# Changing a nanobody's interface with a peroxiredoxin

The target is a peroxiredoxin from Chloroflexota.

Target sequence: MNENGNSKMVVVCNHADAPHVMPTLIMGASGVGIGDDVILFFCPGGANALVKGELEKIREKHLKGLPDPVQLYDDIVAEGGRVILCELALENKDIAVEDVREGVEIMNAPSFLLYAQGAGLSFVF

Starting nanobody, numbered sequentially along the chain: QVQLQESGGGLVQPGGSLRLSCAASGSSVSDYKIGWYRQPPGKQREWVATILRSGRLYYADSVKGRFAISRDNAKNTVYLQMNDLKPEDTAVYYCNAKNPGEDSWGQGTQVTVSS

Folding the sequences together gives this model.
């Protein structure tokens, strides 16, 4: 737990489709809402979700009963949550750095693991 | 640095209502996520409700439908309206203002729900 009794929450997402991206963002936004330190890590399989315009495509599906993924992303980043893309995804998925959504950090897996140490909550989608 | 002052606590009968205030000075409440937390007697502090800077609201299941958090930017104050109070709501209530660079707490206000 951090100094305020809050937990660190880590979510790893390795799929870019709505059924996996939505719970990743919902957990992240809920985590910042309850005061946790939130880290979302997107492996190459999830990387496409962080390409500019892709969350908007999920928003436009108007998924019944689910929140707006673009607003969830914006809330997470605004509240100090960290959204991290694995650097290997750039070459693996032919993603140019400039096409990655604003607010995303690019990081290698060992550096992510150092930040993730001590997580009280962890989830994989 | 934001400074927070809670008020509005007191003794109330079950089923009653109270409105807690978290008055901010030194900075605007609109620059922070504001959370309400409570510490029941002999227990750890627990999360109650949050208003994000965007206005998105979150509530603990134990208070959802009974408590309402709101923000008045003109008065630089966040409120917790507590309705249908129960003995298990007895606690010291704290407000918290947080952003990426700052994490500030008020001193707390006592709420006691007793017949």
């Amino acid at each position: 737990m951090n100094e305020n009794g809050n937990s660190k929450m880590v979510v790893v997402c390795n799929h870019a489709d709505a059924p996996h991206v939505m719970p990743t963002l919902i957990m992240g936004a809920s985590g910042v809402g309850i005061g946790d330190d939130v880290i979302l890590f997107f492996c190459p399989g999830g990387a496409n979700a962080l390409v500019k315009g892709e969350l908007e495509k999920i928003r436009e599906k108007h998924l019944k009963g689910l929140p707006d993924p673009v607003q969830l992303y914006d809330d997470i980043v605004a509240e100090g949550g960290r959204v991290i893309l694995c650097e290997l995804a750039l070459e693996n998925k032919d993603i140019a750095v400039e096409d990655v959504r604003e607010g995303v950090e690019i990081m290698n897996a060992p550096s992510f693991l150092l930040y993730a140490q001590g997580a009280g909550l962890s989830f994989v989608f | 640095q934001v400074q927070l002052q809670e008020s509005g606590g007191g003794l109330v009968q079950p089923g009653g209502s109270l409105r807690l205030s978290c008055a901010a000075s030194g900075s605007s409440v609109s620059d922070y996520k504001i959370g309400w937390y409570r510490q029941p007697p002999g227990k750890q502090r627990e999360w109650v409700a949050t208003i994000l800077r965007s206005g998105r609201l979150y509530y603990a299941d134990s208070v959802k439908g009974r408590f309402a958090i709101s923000r008045d930017n003109a008065k630089n104050t966040v409120y917790l309206q507590m309705n249908d109070l129960k003995p298990e709501d007895t606690a010291v209530y704290y407000c918290n203002a947080k952003n990426p660079g700052e994490d500030s707490w008020g001193q707390g206000t006592q709420v006691t729900v007793s017949s």

All structures and binding outcomes here are computer predictions, not measurements.

## CDR1 and CDR2 against the target's helices

What does L52→R/D103→W do to the starting nanobody, our first baseline?

Result: The mutant ranks far worse, with no reliable placement on the target. Binder L52 normally rests against target D75 and E79, while binder D103 makes no lasting contact. Arginine might seem suited to those acids, but the spot may call for a compact, nonpolar side chain.

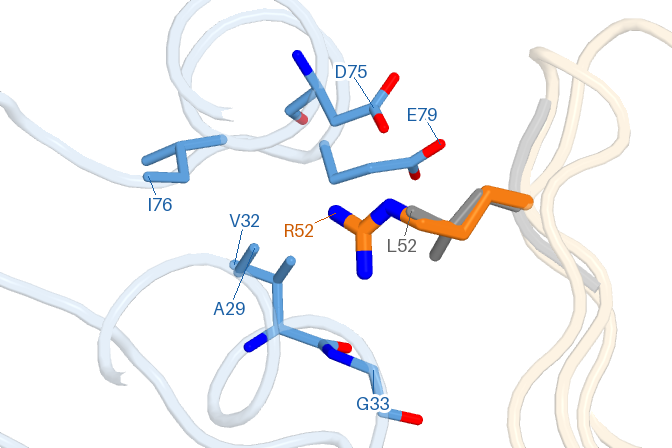
L52→R overlaid on the baseline pose near target V32, D75 and E79, with the old side chain gray, the new one orange and target residues blue. Here and below, any dashes link polar atoms that lie close in one sampled model; the discussion ignores those that don't recur across predictions.

How does the binder respond to K33→Y/Y58→S?

Result: The modelled interface deteriorates sharply, and its geometry becomes uncertain. In the baseline, binder K33 and Y58 hydrogen-bond to the backbone of target V32 and A29, respectively, and the Y58 ring covers target S30 and G33. Serine is probably too short to do that job, though either change could be responsible.

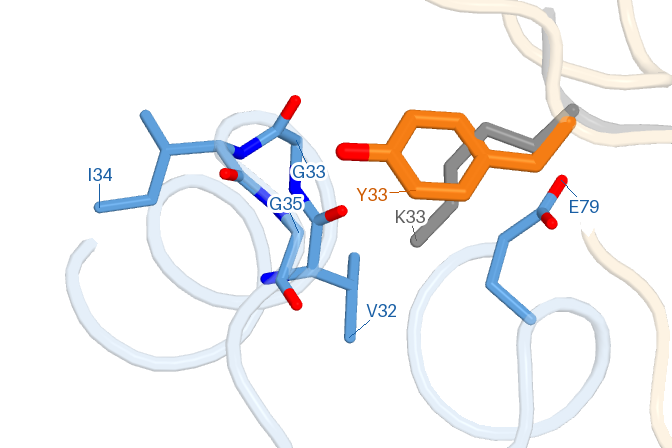
K33→Y superimposed on the baseline pose beside target V32, G33 and E79.

What happens with leucines at two CDR2 positions, R53→L/Y58→L?

Result: The pair is predicted to impair binding severely. Binder L53 keeps a backbone hydrogen bond to target E79, but loses arginine's salt bridge to it and the bond to target A78. Binder L58 still meets target G33 but has no hydroxyl to offer target A29. Losing these polar contacts together plausibly explains the drop.

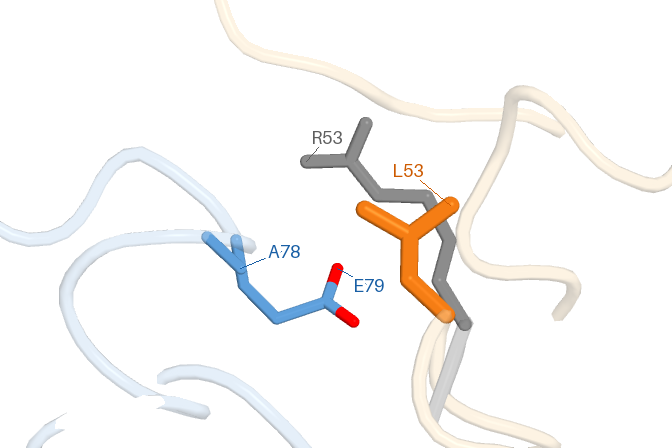
R53→L beside target A78 and E79.

And with K33→N/R53→F?

Result: This mutant is predicted to destabilize the complex greatly, and no dependable pose emerges. Asparagine may not reach the target V32 backbone as lysine does, and phenylalanine's ring cannot reproduce arginine's bonds to target A78 and E79.

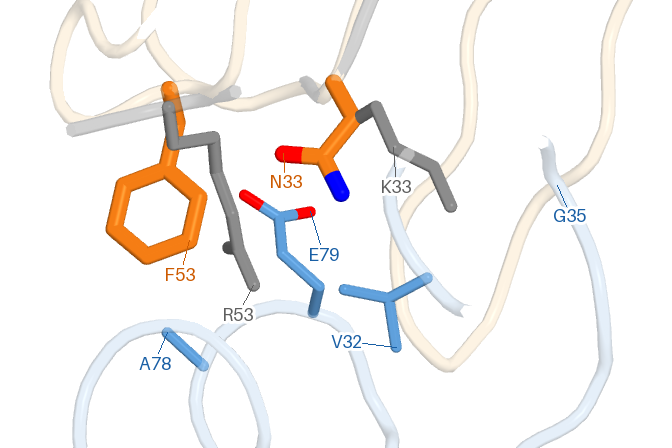
K33→N/R53→F laid over the baseline pose near target V32, A78 and E79.

## CDR3 and the flanks of CDR2

What is the effect of I34→M/D103→N in the binder's CDR1 and CDR3?

Result: The ranking is essentially unchanged, and the baseline stays. Neither isoleucine nor methionine at binder position 34 holds on to the target, and binder N103 only grazes target N4. These mild changes seem to lie too far toward the margin to matter.

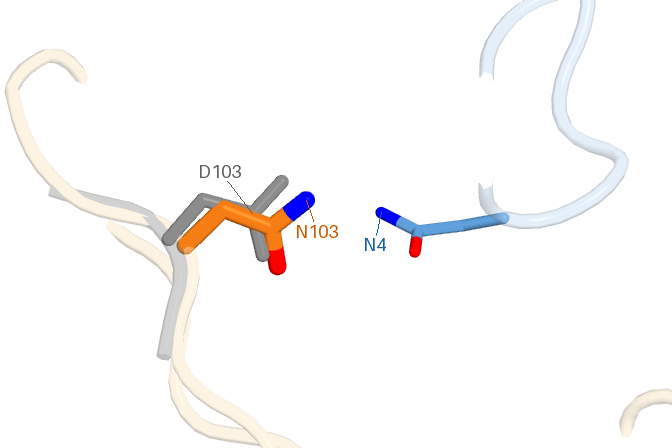
D103→N next to target N4.

How does the charged pair T50→R/L52→E fare?

Result: It ranks far below the baseline and cannot be docked with confidence. Binder T50 sits against target G33 and hydrogen-bonds to its backbone. Glycine allows a close approach, which arginine could obstruct. Glutamate at binder position 52 would also face the like charges of target D75 and E79.

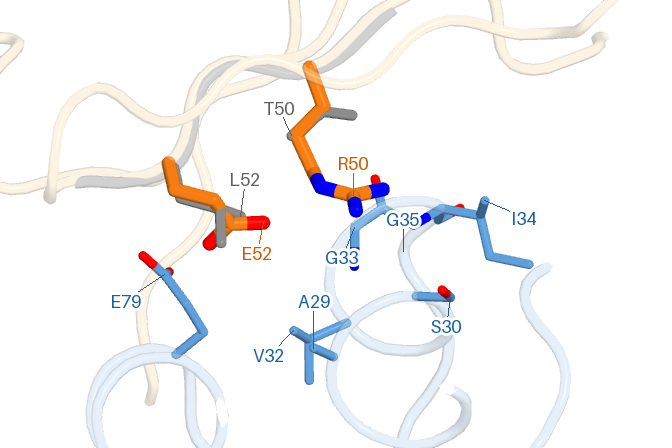
T50→R/L52→E overlaid on the baseline pose around target G33 and E79.

What follows from L52→V/D103→E, which keeps each residue's chemical class?

Result: Predicted binding is badly impaired, and the pose is uncertain. Binder position 103 is peripheral and remains acidic, so suspicion falls on the valine. Shorter than leucine and branched nearer the backbone, it may not fill the space against target D75 and E79.

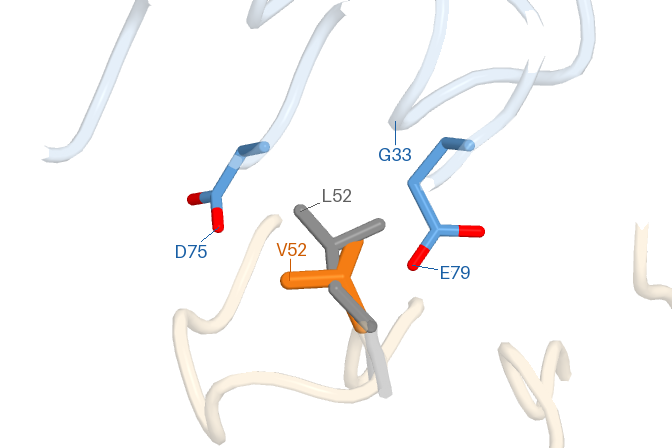
L52→V near target G33, D75 and E79.

What about R53→Y/P100→I?

Result: The modelled interface deteriorates greatly, leaving no trustworthy pose. Tyrosine cannot form arginine's salt bridge with target E79, and its rigid ring may fit poorly there. Binder P100 only brushes target A78, E79 and G80, but replacing a proline could also loosen CDR3.

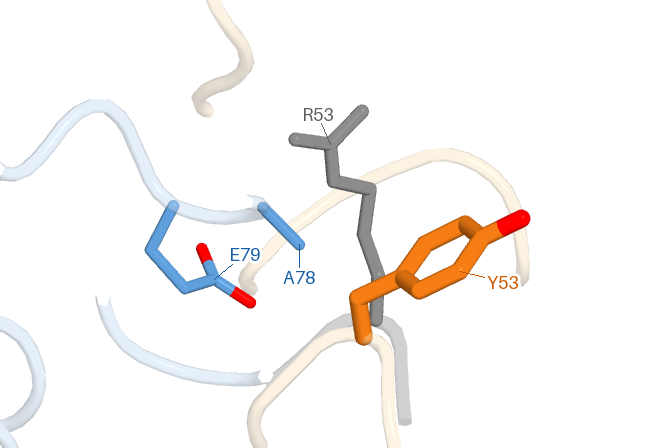
R53→Y beside target A78 and E79.

## The tip of CDR2 and its neighbors

How does L52→I/S54→N compare with the baseline?

Result: It ranks much worse, without a well-defined binding mode. Isoleucine matches leucine's size but branches differently, so shape may matter as much as hydrophobicity. Asparagine could also disturb the hydrogen bond from binder S54 to target D75.

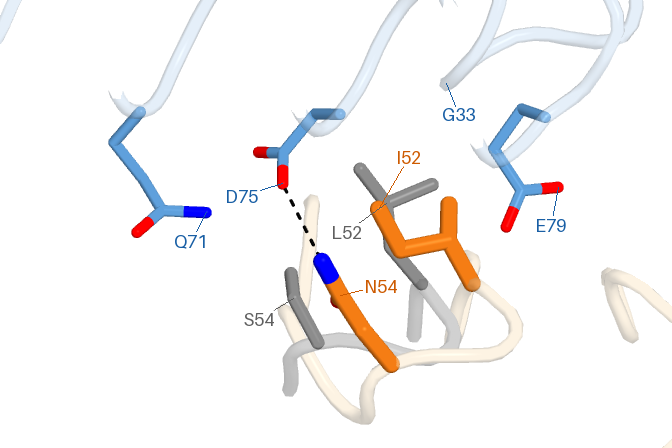
L52→I/S54→N near target Q71, D75 and E79.

What does the neighboring pair R53→S/S54→K do?

Result: The modelled interface improves, and this mutant becomes the baseline. Binder S53 gives up the salt bridge but hydrogen-bonds to target E79 through both backbone and side chain. Binder K54 trades serine's bond to target D75 for contact with target D74 and A78. Elsewhere, binder Y58 settles against target A29, and binder K33 leaves target E79. The positive charge may be better placed at position 54, though the two changes are not tested separately.

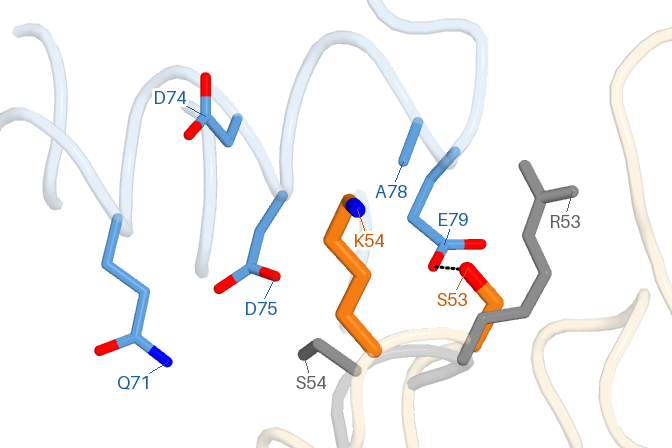
R53→S/S54→K beside target D74, D75, A78 and E79.

From this baseline, what happens with T50→Y/S53→T?

Result: The complex is predicted to be strongly destabilized, and its arrangement is unclear. Threonine at binder position 53 retains a hydroxyl for target E79. The likelier problem is tyrosine, whose ring needs far more room against target G33 than binder T50 does.

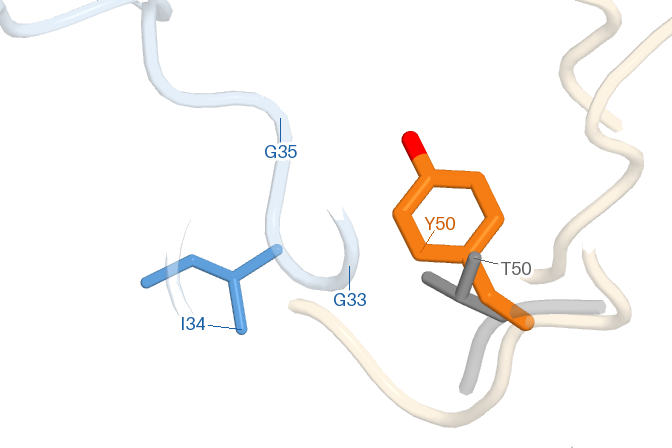
T50→Y near target G33, I34 and G35.

How does L52→T/K98→R turn out?

Result: The mutant ranks far worse and finds no convincing pose. Binder L52 now lies against target V32 as well as D75 and E79, a surface that the smaller, polar threonine may cover poorly. Binder K98 bonds to the target G35 backbone and forms a salt bridge with target D37, an arrangement that arginine's broader tip might upset.

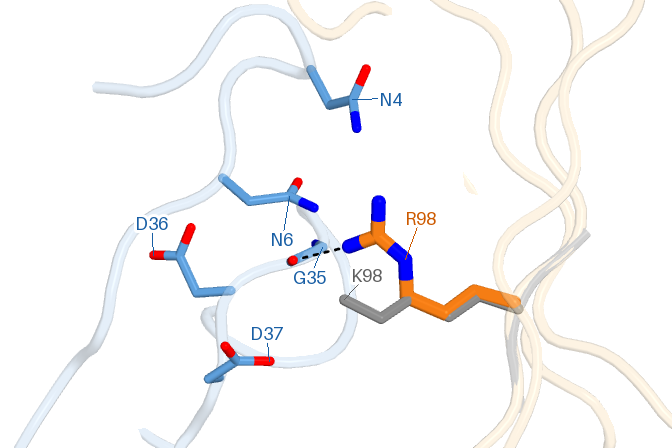
K98→R near target G35, D36 and D37.

What comes of K54→H/P100→Q?

Result: These changes are predicted to impair binding heavily, with the docking left in doubt. Histidine is shorter than lysine and mostly neutral, so it probably complements target D74 less well. Glutamine meanwhile replaces the rigid proline that now rests on target G80.

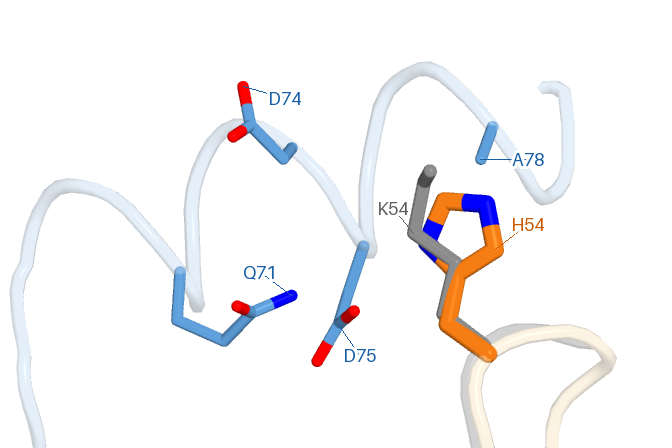
K54→H beside target D74, D75 and A78.

## The target's exposed backbone and acidic side chains

What is the outcome of K33→R/S53→T?

Result: The pair is predicted to stabilize the complex, and both changes enter the baseline. Where lysine bonds only to the target V32 backbone, binder R33 also bonds to that of target G33 and leans on target G35. Binder T53 preserves serine's bonds to target E79, while binder P100 loses its contact with target G80. The new contacts suggest a benefit from arginine's multiple hydrogen-bond donors, but no mutant isolates it.

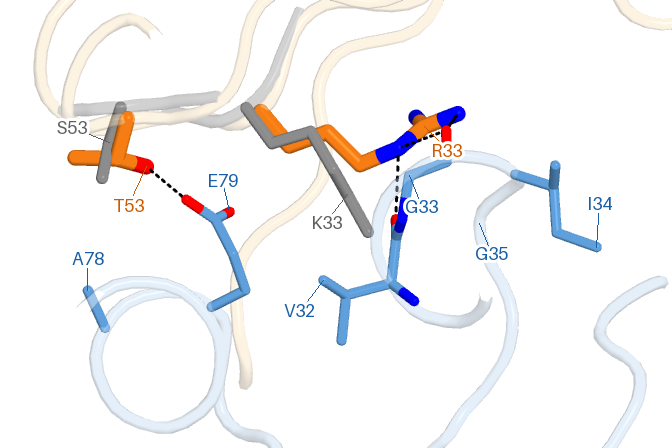
K33→R/S53→T with target V32, G33, G35 and E79.

How does the new baseline respond to R56→D/Y58→G?

Result: The modelled interface deteriorates drastically, and the binder has no clear position. Binder R56 forms a salt bridge with target D75, which aspartate would be expected to repel. Glycine removes the tyrosine that covers target A29, S30 and G33 and bonds to the A29 backbone. Either loss might suffice.

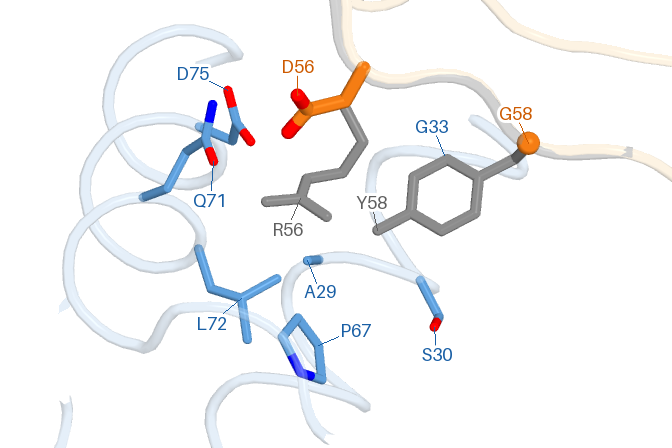
R56→D/Y58→G superimposed on the baseline pose near target A29, G33 and D75.

What happens with R33→H/L52→I?

Result: The ranking is far worse, and the pose is unreliable. Histidine probably lacks the reach to bridge the backbone of target V32 and G33. Isoleucine again alters the shape at binder position 52, where every replacement so far belongs to a much poorer mutant, although always with a second change.

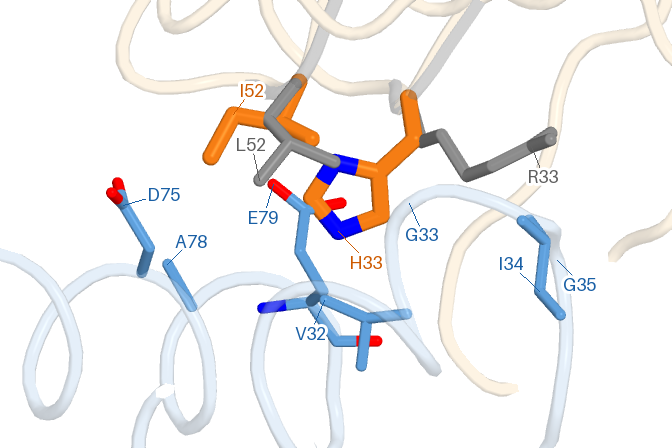
R33→H/L52→I laid over the baseline pose near target V32, G33 and E79.

What does T50→I/K98→R do?

Result: It is predicted to destabilize the complex substantially. Binder I50 still touches target G33 but has no hydroxyl to bond to its backbone. Binder R98 keeps lysine's hydrogen bonds to target N6 and G35, yet loses the salt bridge with target D37, and binder L52 slips off target V32. Keeping a charge does not guarantee keeping its partner.

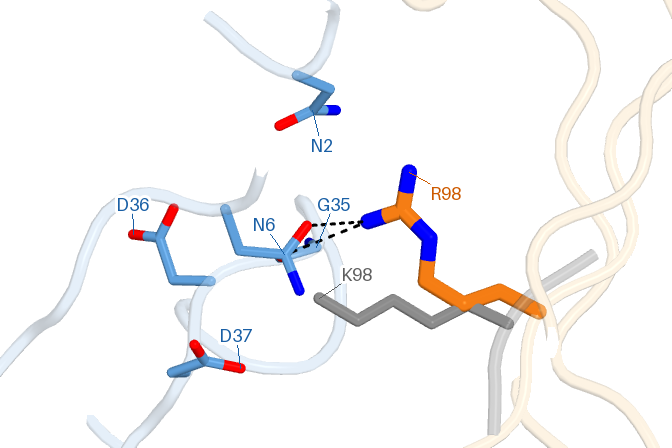
K98→R beside target N6, G35 and D37.

How does R33→Y/T53→S fare?

Result: This mutant ranks far worse, with no secure placement. Serine at binder position 53 serves well in an earlier baseline, so tyrosine is the likelier cause. Its stiff ring and lone hydroxyl seem a poor substitute for arginine along the backbone of target V32 and G33.

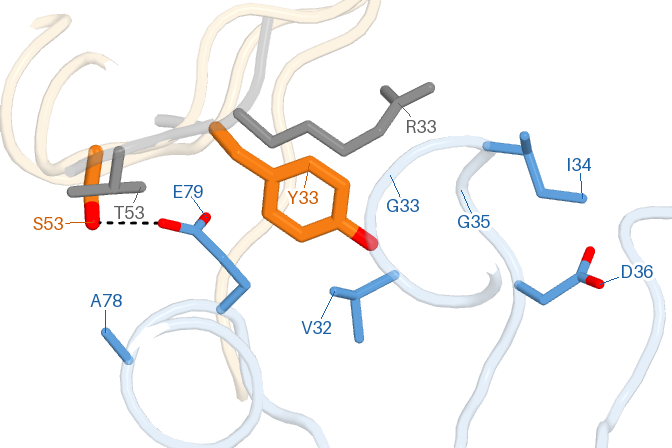
R33→Y/T53→S near target V32, G33 and E79.

What follows from K54→R/D103→L?

Result: The changes are predicted to improve binding, and both are kept. Binder R54 retains lysine's contacts with target D74 and A78, adds salt bridges to target D74 and D75, and hydrogen-bonds to target Q71. Binder R56 sits less closely against target D75, and binder K98 loses its bond to target N6. Binder L103 makes no stable contact, whereas aspartate grazes target N6. Arginine is the more evident contributor, though removing a negative charge near an acidic target could also help.

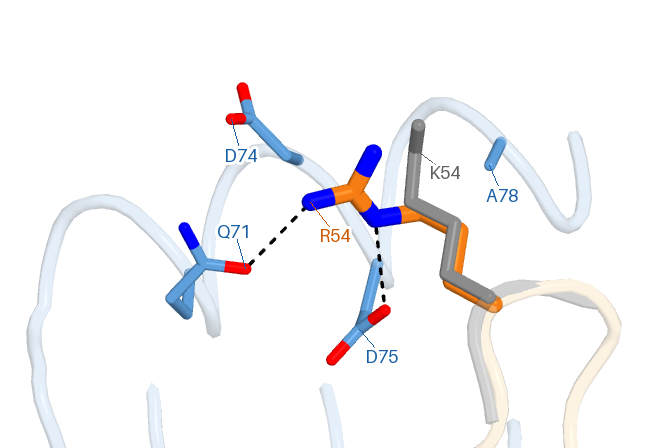
K54→R among target Q71, D74, D75 and A78.

## The interface as a whole

This last baseline is the best design overall. It carries K33→R/R53→T/S54→R/D103→L, ranks far better than the start and has a confidently modelled interface.

Final sequence: QVQLQESGGGLVQPGGSLRLSCAASGSSVSDYRIGWYRQPPGKQREWVATILTRGRLYYADSVKGRFAISRDNAKNTVYLQMNDLKPEDTAVYYCNAKNPGELSWGQGTQVTVSS

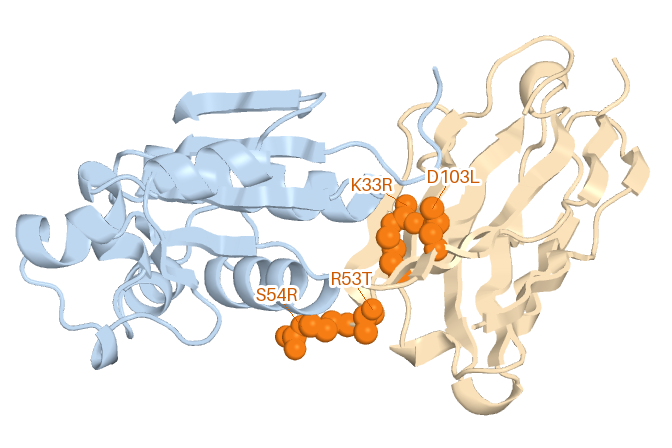
The final complex, with the target pale blue, the binder pale orange and the side chains that differ from the start as orange spheres.

Along the target's stretch from A29 to G35, the predictions favor hydrogen-bond donors that fit closely against exposed backbone: arginine at binder position 33, a small threonine at 50 and tyrosine at 58. Framework W47 adds contact with target I34.

Against the target's acidic residues, they favor precisely placed positive charges: binder R54 for target D74 and D75, binder R56 for target D75, and binder K98 for target D37. Target E79 is well served by threonine or serine at binder position 53, with leucine at 52 lying against target V32, D75 and E79. Binder position 103 appears tolerant.

Because the changes come in pairs, individual blame is inferred. Still, the predictions argue against replacing binder L52, even with isoleucine or valine, and against rings at 33 or 53, bulk at 50, removing Y58, swapping K98 for arginine, or putting acidic side chains opposite target D75 and E79.